# A nanobody against a Bacteroidota WG repeat-containing protein

The nanobody covered a patch of loops and neighbouring strands on its target, a WG repeat-containing protein from Bacteroidota. This surface included a glycine-rich loop, aromatic and aliphatic side chains, and several acidic residues. All structures and binding effects described here were computed, and none was measured.

Target sequence: MRVDFKDYIIELCNDSGYALDSTDNSVNYQFQYFDGLELEDRVIPTSKHSISVSKNGTEISSAIIAEIGGATTIHDNSFLIKNDSIFICYCNRVYSLSFPFLLKNWSKELDWATCFEVYAFEDDLIVHGETQITRVDEKGNIKWQFDGRDIFVAPDGHSTFSIANQEIIVSDWEGYYYRLNGEGKLIEEWKDKQ

Starting nanobody: DVQLVESGGGLVQAGGSLRLSCAASGFTFSSYTMYWGRQAPGKGREWVSGILPIGGSAAYASSVKGRFTISRDNAKNTLYLQMNNLKPEDTALYYCVKRDFYYDSDSGTIILIEYWGQGTQVTVSS

Co-folded model of the target and the binder:
């Protein structure tokens, strides 16, 4: 996936062939991050995603992130560039890296299972997770988390998450809908007809 | 090919206990979060419990919390569910579950792909 941002080109790729414990990789990354892994346990990552940042055809920085847990797809809402940071959903974690140099600011588990999407929300971030909706500041401090009755995806594949007018609407696997305010308070709840 | 084979179900009286097992193959078991789900007669599928790849960190549906314990043995590629203090409402077909998610760029949505075993029947008599 290629993203144009100001004068930068950002490339996000799945590098399933990369080996964290090898010097024989065909591609080398400047940084390797794996905060949720215990390498001594010989755990095989479920996802290995690379990021590279270039300007005027010259690479500025590159990193590979490896984690275990729910696999995260690379897509337009799996990351967010805000201020001097890029925030990346990765398995059950969100990584904050400096932009454009990709130095790790922090990583945090922001869902028990999988973080799908990250959005800007006022001065903060909202994370759409499998089991939780999380508001977190840019320093990684959780302001609140919200749990539904089931996972926040739909069996028929319809959209289950939106932000409008400083409110969050999310639905779960059982067809319950939840409207939240910016403080994570449930304003309205209803069930869709089957 | 993902394969999940459940066993250990049976008939038990209320207050009794059962231990379910799931033999997993066709994927790197130790790298995936694993789940138990169930389907009672005439109802939809219901999430029961999940356990992270490293083990020790587990989650439970409110209806089973404190009574059920999920565990895994990564060396044997086996998932377990210890069910204690069983109630008639626990009667269901119990499934071992692997979940994959992908983003569908055409619809702009997260798609769940679930792999389920054939299930093992648990029947709790009053």
């Amino acid at each position: 996936m290629r993203v144009d941002f100001k004068d930068y080109i950002i490339e996000l790729c799945n590098d399933s062939g990369y080996a964290l414990d090898s010097t024989d990789n065909s591609v080398n990354y400047q940084f390797q991050y794996f905060d949720g892994l215990e390498l001594e346990d010989r755990v095989i990552p479920t996802s290995k995603h690379s990021i590279s940042v270039s300007k005027n055809g010259t690479e500025i920085s590159s990193a590979i992130i490896a984690e275990i847990g729910g696999a995260t797809t690379i897509h337009d809402n799996s990351f967010l560039i805000k201020n001097d940071s890029i925030f990346i959903c990765y398995c059950n974690r969100v990584y904050s890296l400096s932009f454009p140099f990709l130095l790790k600011n922090w990583s945090k588990e922001l869902d028990w299972a999988t973080c799908f999407e990250v959005y800007a929300f006022e001065d903060d971030l909202i994370v759409h997770g499998e089991t939780q909706i999380t508001r977190v500041d840019e320093k990684g401090n959780i302001k609140w988390q919200f749990d539904g009755r089931d996972i926040f995806v739909a069996p028929d594949g319809h959209s289950t998450f939106s932000i409008a007018n400083q409110e969050i609407i999310v639905s779960d696997w059982e067809g319950y809908y939840y409207r939240l305010n910016g403080e994570g308070k449930l304003i309205e709840e209803w069930k869709d007809k089957q | 090919d993902v394969q999940l084979v459940e066993s250990g179900g049976g008939l038990v009286q209320a207050g009794g206990s059962l231990r379910l097992s799931c033999a997993a193959s066709g994927f790197t078991f130790s790298s995936y979060t694993m789940y138990w789900g169930r389907q009672a007669p005439g109802k939809g599928r219901e999430w029961v419990s999940g356990i992270l790849p490293i083990g020790g960190s587990a989650a439970y549906a409110s209806s089973v919390k404190g009574r059920f314990t999920i565990s895994r043995d990564n060396a044997k590629n086996t998932l377990y569910l210890q069910m204690n203090n069983l109630k008639p409402e626990d009667t269901a077909l119990y499934y071992c579950v692997k979940r994959d998610f992908y983003y569908d760029s055409d619809s702009g949505t997260i798609i769940l792909i679930e792999y389920w075993g054939q299930g093992t029947q648990v029947t709790v008599s009053s």

Residues are numbered sequentially along each chain, without an antibody numbering scheme. Initially, binder T33 in CDR1 and L52, S57 and A59 in CDR2 gathered around target W112. In CDR3, binder R99 formed a salt bridge with target E130, while binder F101 and I110 lay against target F116. Each trial edited the parent sequence, meaning the best design up to that point.

## 1. T33K+A59V+Y103D

T33K+A59V+Y103D made predicted binding far weaker and was dropped. Binder T33 and A59 had rested against target W112, and binder Y103 had contacted target T73 and H75. The edited nanobody could not be placed reliably, so its contacts were unknown. New charges at these packed positions may have been costly, but no single edit could be blamed.

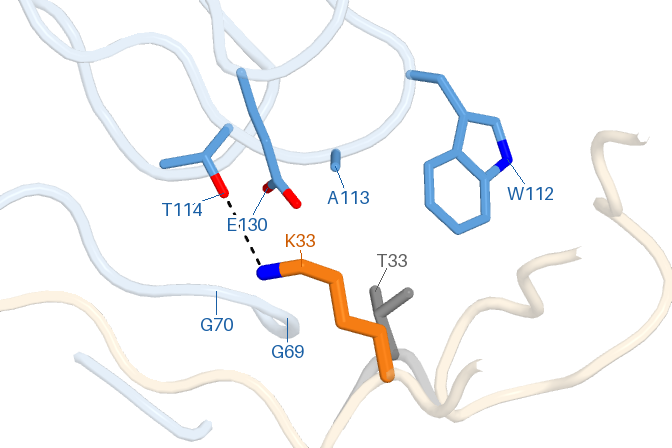
T33K, with the old side chain in gray, the new one in orange, and target G69, G70, W112, A113, T114 and E130 in blue. Each close-up shows one of several predicted models, with close polar atoms joined by dashes; the text counts only contacts that most of the models share.

## 2. P53V

With P53V in CDR2, predicted binding was weaker, and the parent sequence stood. The proline had sat against target I68 and G69, at the start of the glycine-rich loop. No dependable model emerged for valine. Since valine is also nonpolar, proline's ring shape or backbone restraint may have mattered more than hydrophobicity.

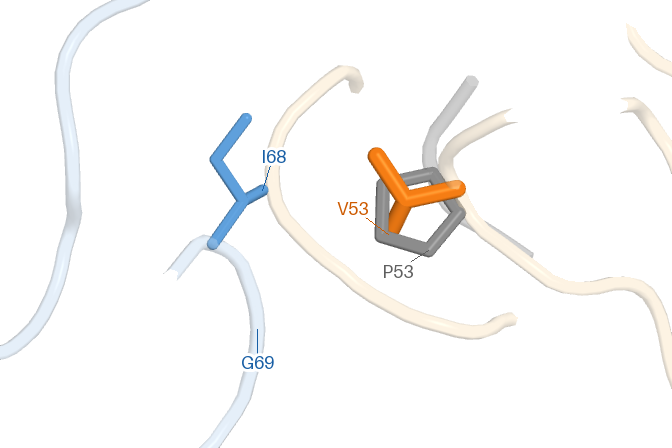
P53V beside target I68 and G69.

## 3. T33N

T33N strengthened predicted binding and entered the parent sequence. Threonine had touched target W112, whereas asparagine lay against target G69. A small polar amide plausibly suited the accessible backbone of a glycine loop. The contacts explained the gain only partly, since binder R99 lost its packing with target I151 and binder Y103 lost its backbone hydrogen bond to target T73.

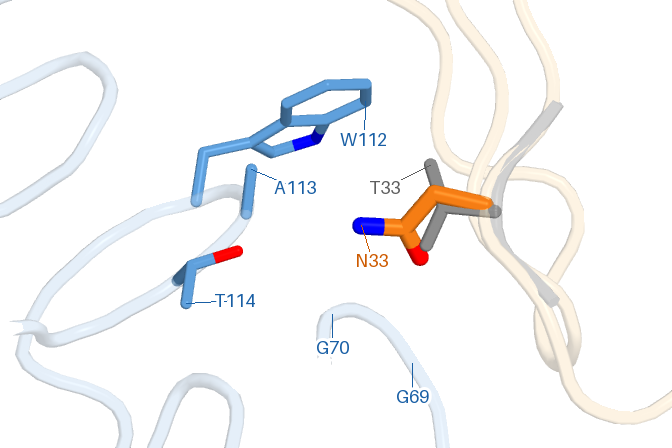
T33N among target G69, G70, W112, A113 and T114.

## 4. Y103F

Y103F in CDR3 left predicted binding about the same, so tyrosine stayed. Both rings met target H75, and the phenylalanine variant also had a hydrogen bond from its backbone to target T73. The tyrosine hydroxyl seemed to contribute little in this setting.

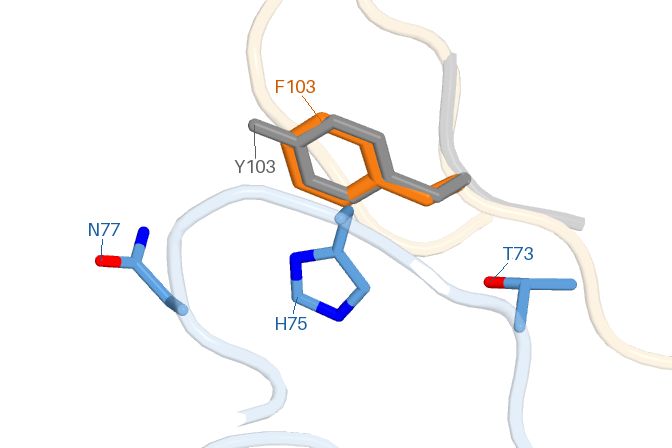
Y103F near target T73, H75 and N77.

## 5. P53E

P53E gave weaker predicted binding and was not kept. Glutamate preserved proline's contacts with target I68 and G69 and added a hydrogen bond to the G69 backbone. However, binder S31 lost its backbone hydrogen bond with that glycine, and binder N33 no longer lay against it. The new bond apparently did not repay the disturbance to CDR1.

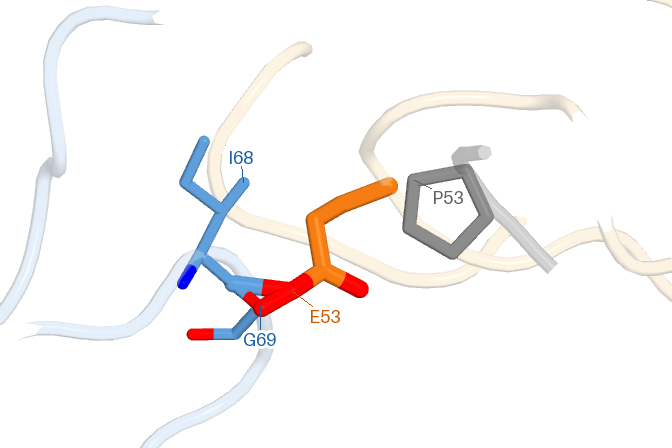
P53E alongside target I68 and G69.

## 6. L52R

After L52R in CDR2, predicted binding was stronger, and the edit was carried forward. Leucine had simply packed against target W112. Arginine kept that contact, reached target N92, and hydrogen-bonded to both N92 and the W112 backbone. Its long chain probably replaced leucine's nonpolar surface while its tip supplied hydrogen-bond donors.

Nearby, binder Y32 met target G70, and binder N33 gained hydrogen bonds with the backbone of target G69 and A113.

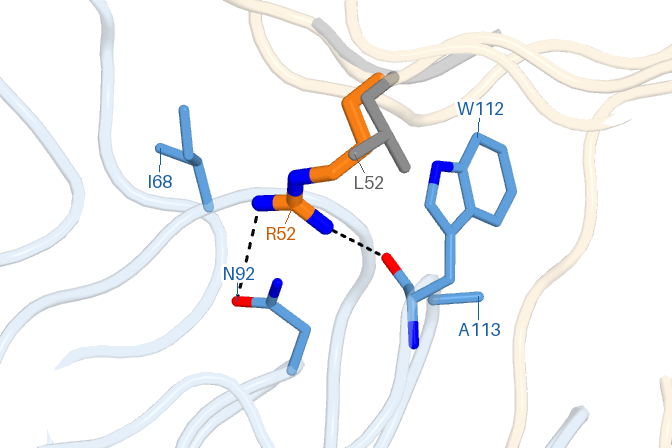
L52R with target I68, N92, W112 and A113.

## 7. S30Y

S30Y in CDR1 produced no clear change in predicted binding and was set aside. Serine had only grazed target V43, while tyrosine lay across target R42 and V43. That added packing may have been offset elsewhere: binder Y32 parted from target G70, and binder N33 and Y35 lost their respective hydrogen bonds to target A113 and E130.

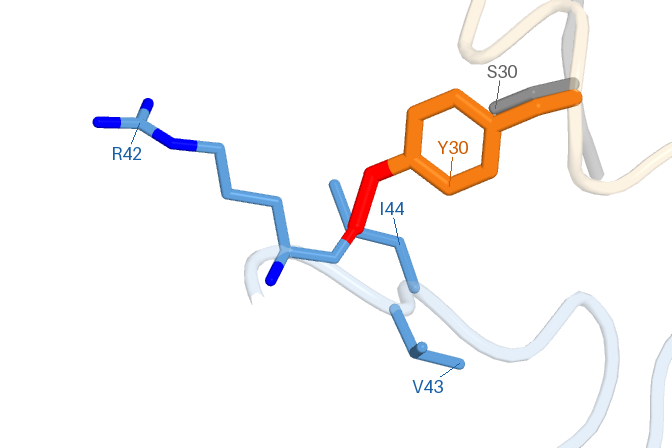
S30Y next to target R42, V43 and I44.

## 8. I54T+T109P

I54T+T109P led to stronger predicted binding, and both edits joined the parent sequence. Binder I54 had packed against target V43 and I68, but threonine only brushed I68. In CDR3, proline stayed against target G157 and H158, giving up threonine's hydrogen bond to the G157 backbone and its contact with target S159.

Binder Y103 gained a hydrogen bond to the backbone of target A71 and packing with target T72 and T73, although binder Y32, N33 and Y35 lost contacts. Proline may have steadied CDR3 in a useful shape, but neither edit was tested alone.

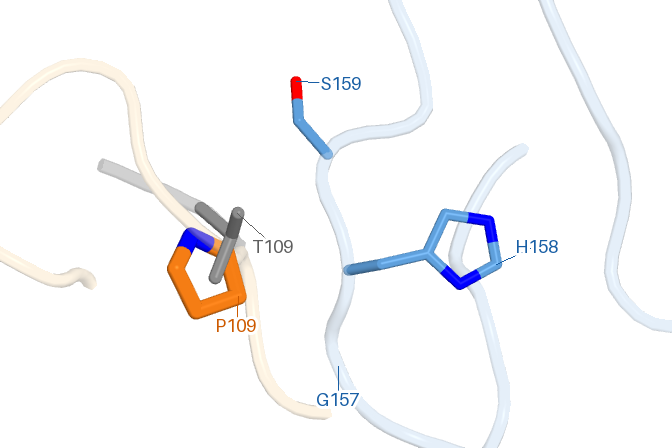
T109P beside target G157, H158 and S159.

## 9. I51L+P109Y

I51L+P109Y weakened predicted binding, leaving the parent sequence unchanged. Either residue at binder position 51 scarcely reached target W112, and tyrosine at 109 met target G157 and H158 just as proline had. Despite some gains elsewhere, binder Y103 lost its bond to target A71 and its packing with target T72, and binder N33 lost its bond to target A113. This fitted a role for proline in shaping CDR3, without clearing I51L.

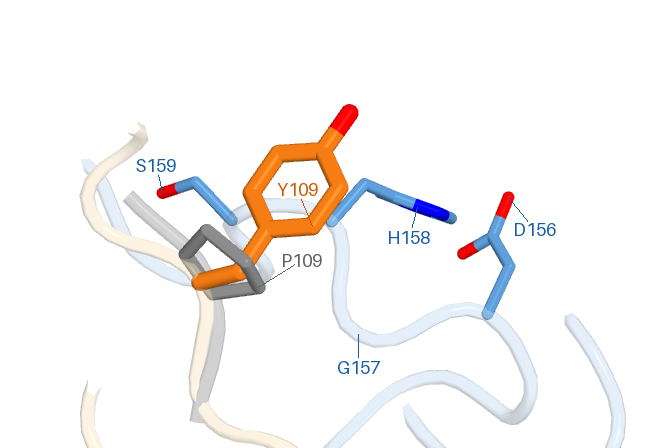
P109Y with target D156, G157, H158 and S159.

## 10. P53E

P53E, now made in a parent sequence carrying R52, T54 and P109, left predicted binding far weaker and was discarded. Glutamate touched target I68 but lacked proline's contact with target G69. Binder R52 left target N92 and formed a salt bridge with target E109, while binder N33 lost its bond to target A113. As before, replacing this proline seemed to unsettle its neighbours.

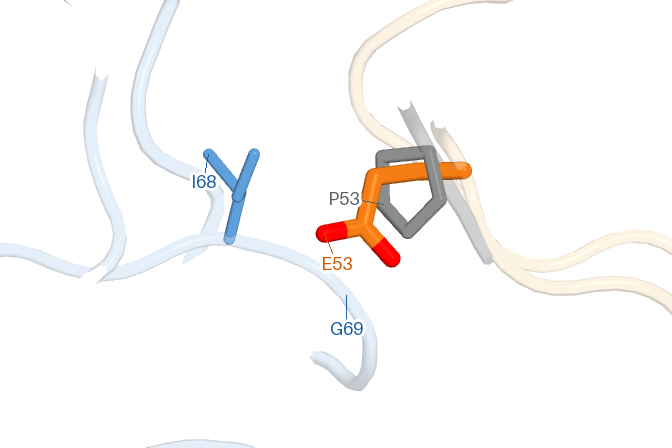
P53E near target I68 and G69.

## 11. T28G+Y32H+S107G

With T28G+Y32H+S107G, predicted binding became stronger, and all three edits were adopted. Binder G28 gave up threonine's contact with target I44, and binder H32 rested on target T46 as tyrosine had. Binder S107 had hardly reached target N77, but glycine hydrogen-bonded to it through the backbone.

Binder S105 also gained a backbone hydrogen bond with target D76, and binder S31 met target I68. Glycine's flexibility may have let CDR3 approach more closely, though the credit belonged to the set. One possible cost was that binder D106 now sat near the like charge of target D76.

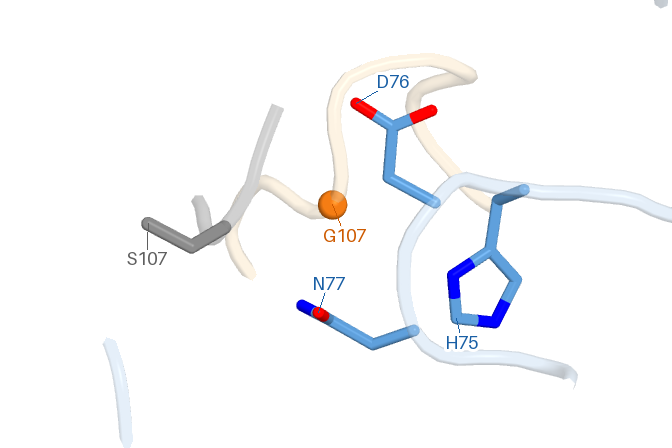
S107G beside target H75, D76 and N77.

## 12. D100L+G107H+L112Y

D100L+G107H+L112Y, all in CDR3, resulted in much weaker predicted binding and was rejected. Binder D100 had skimmed target A71 and binder G107 had bonded to target N77, but neither replacement held a steady contact. Tyrosine at 112 kept leucine's contact with target W173 and added target V153. Meanwhile, binder Y103 lost its hold on target A71 and T72, suggesting a loop rearrangement that the extra packing could not offset.

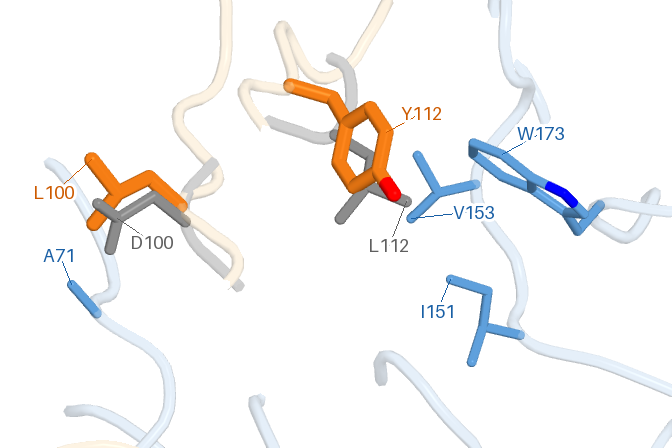
L112Y and D100L with target A71, I151, V153 and W173.

## 13. N33Y+G50Y

For N33Y+G50Y, predicted binding was far weaker, and neither edit was retained. Binder N33 had lain against target G69, with binder G50 just within reach of target W112. Two large rings may have crowded this region, but the modelled complex was too uncertain to show it.

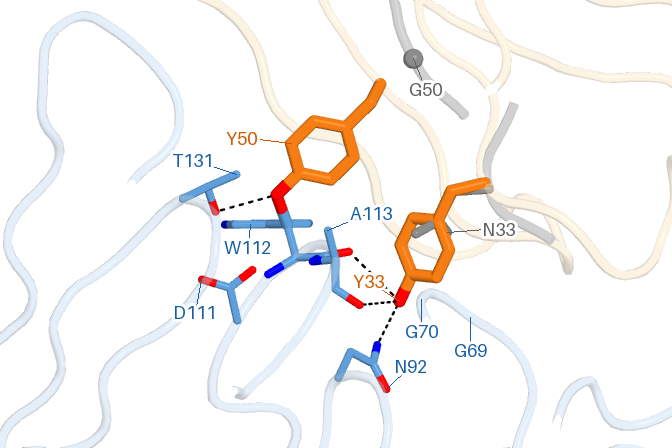
N33Y and G50Y amid target G69, G70, N92, W112 and A113.

## 14. R52P+G107S+P109S

R52P+G107S+P109S sharply weakened predicted binding, so the parent sequence was kept. Proline at 52 lost arginine's hydrogen bonds to target N92 and W112 and only grazed the tryptophan. Serine at 107 lost the bond to target N77. Serine at 109 packed less widely than proline but bonded to the backbone of target G157 and S159. Binder S57 and Y103 also lost hydrogen bonds, so the damage could have arisen in either CDR2 or CDR3.

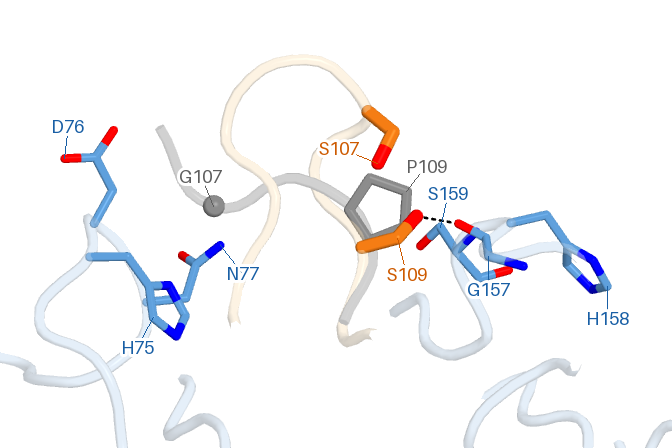
P109S and G107S with target H75, D76, N77, G157, H158 and S159.

## 15. S31L+N33Y+Y103I

S31L+N33Y+Y103I yielded far weaker predicted binding and was not carried forward. Leucine at 31 traded serine's hydrogen bonds with target I44 and G69 for packing against target I44 and T46 and a backbone bond to T46. Tyrosine at 33 kept the contact with target G69 and added target W112 and A113. Isoleucine at 103 still met target H75 and F116 but lost target A71 and T72.

Binder R52 also lost its hydrogen bond to target N92. The bulkier CDR1 residues may have displaced their neighbours, though that could not be separated from the loss of the ring at 103.

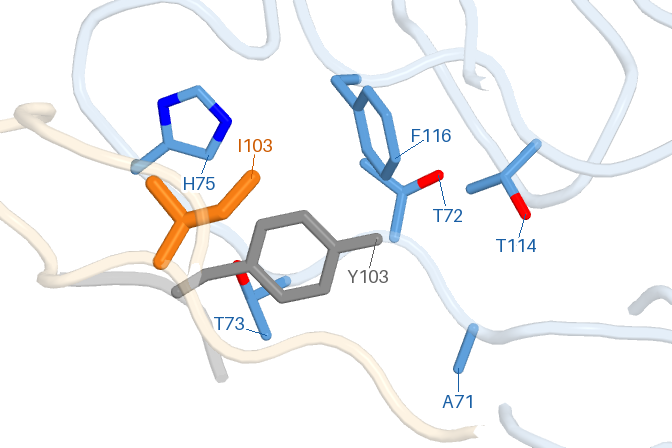
Y103I among target A71, T72, T73, H75, T114 and F116.

## The resulting design

The best design came from trial 11 and carried T28G+Y32H+T33N+L52R+I54T+S107G+T109P. Its predicted binding was far stronger than that of the starting nanobody, and its interface was modelled with confidence.

Final nanobody: DVQLVESGGGLVQAGGSLRLSCAASGFGFSSHNMYWGRQAPGKGREWVSGIRPTGGSAAYASSVKGRFTISRDNAKNTLYLQMNNLKPEDTALYYCVKRDFYYDSDGGPIILIEYWGQGTQVTVSS

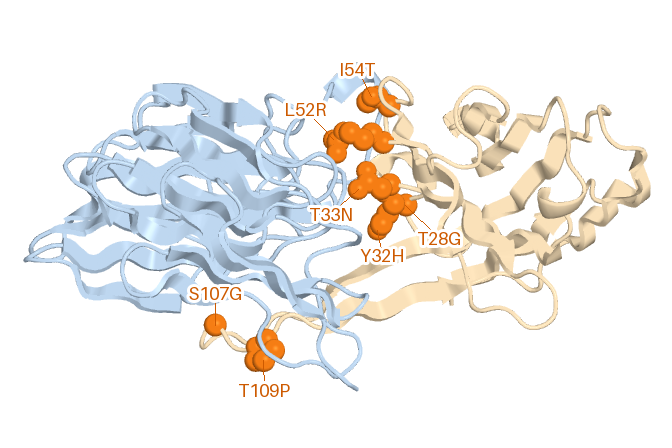
The whole final complex, with the target in pale blue, the binder in pale orange and the side chains that differ from the start as orange spheres.

## What this target wants from a binder

The predictions most clearly favored asparagine at binder position 33, against target G69, and arginine at 52, combining packing with hydrogen bonds at target N92 and W112. Each helped as a lone edit. They also favored proline at 53, against target I68 and G69, over valine or glutamate. Around this core, binder S31 bonded to the target backbone, and binder Y35, S57 and A59 surrounded target W112.

In CDR3, the favored models placed an aromatic ring at 103 against target H75, with tyrosine also reaching target A71 to T73. They had glycine at 107 beside target N77 and proline at 109 against target G157 to S159, although both were adopted alongside other edits. Binder R99 paired with target E130, binder F101 and I110 covered target F116, and binder L112 met target W173. None of those four was tested alone.

The predictions argued against replacing binder P53 and, less certainly because the edits were combined, against lysine or tyrosine at 33, nonaromatic residues at 103, and larger residues at 107. Overall, they favored side chains that fitted the target's loops while preserving neighbouring interactions, as an added hydrogen bond or broader packing often came with losses elsewhere.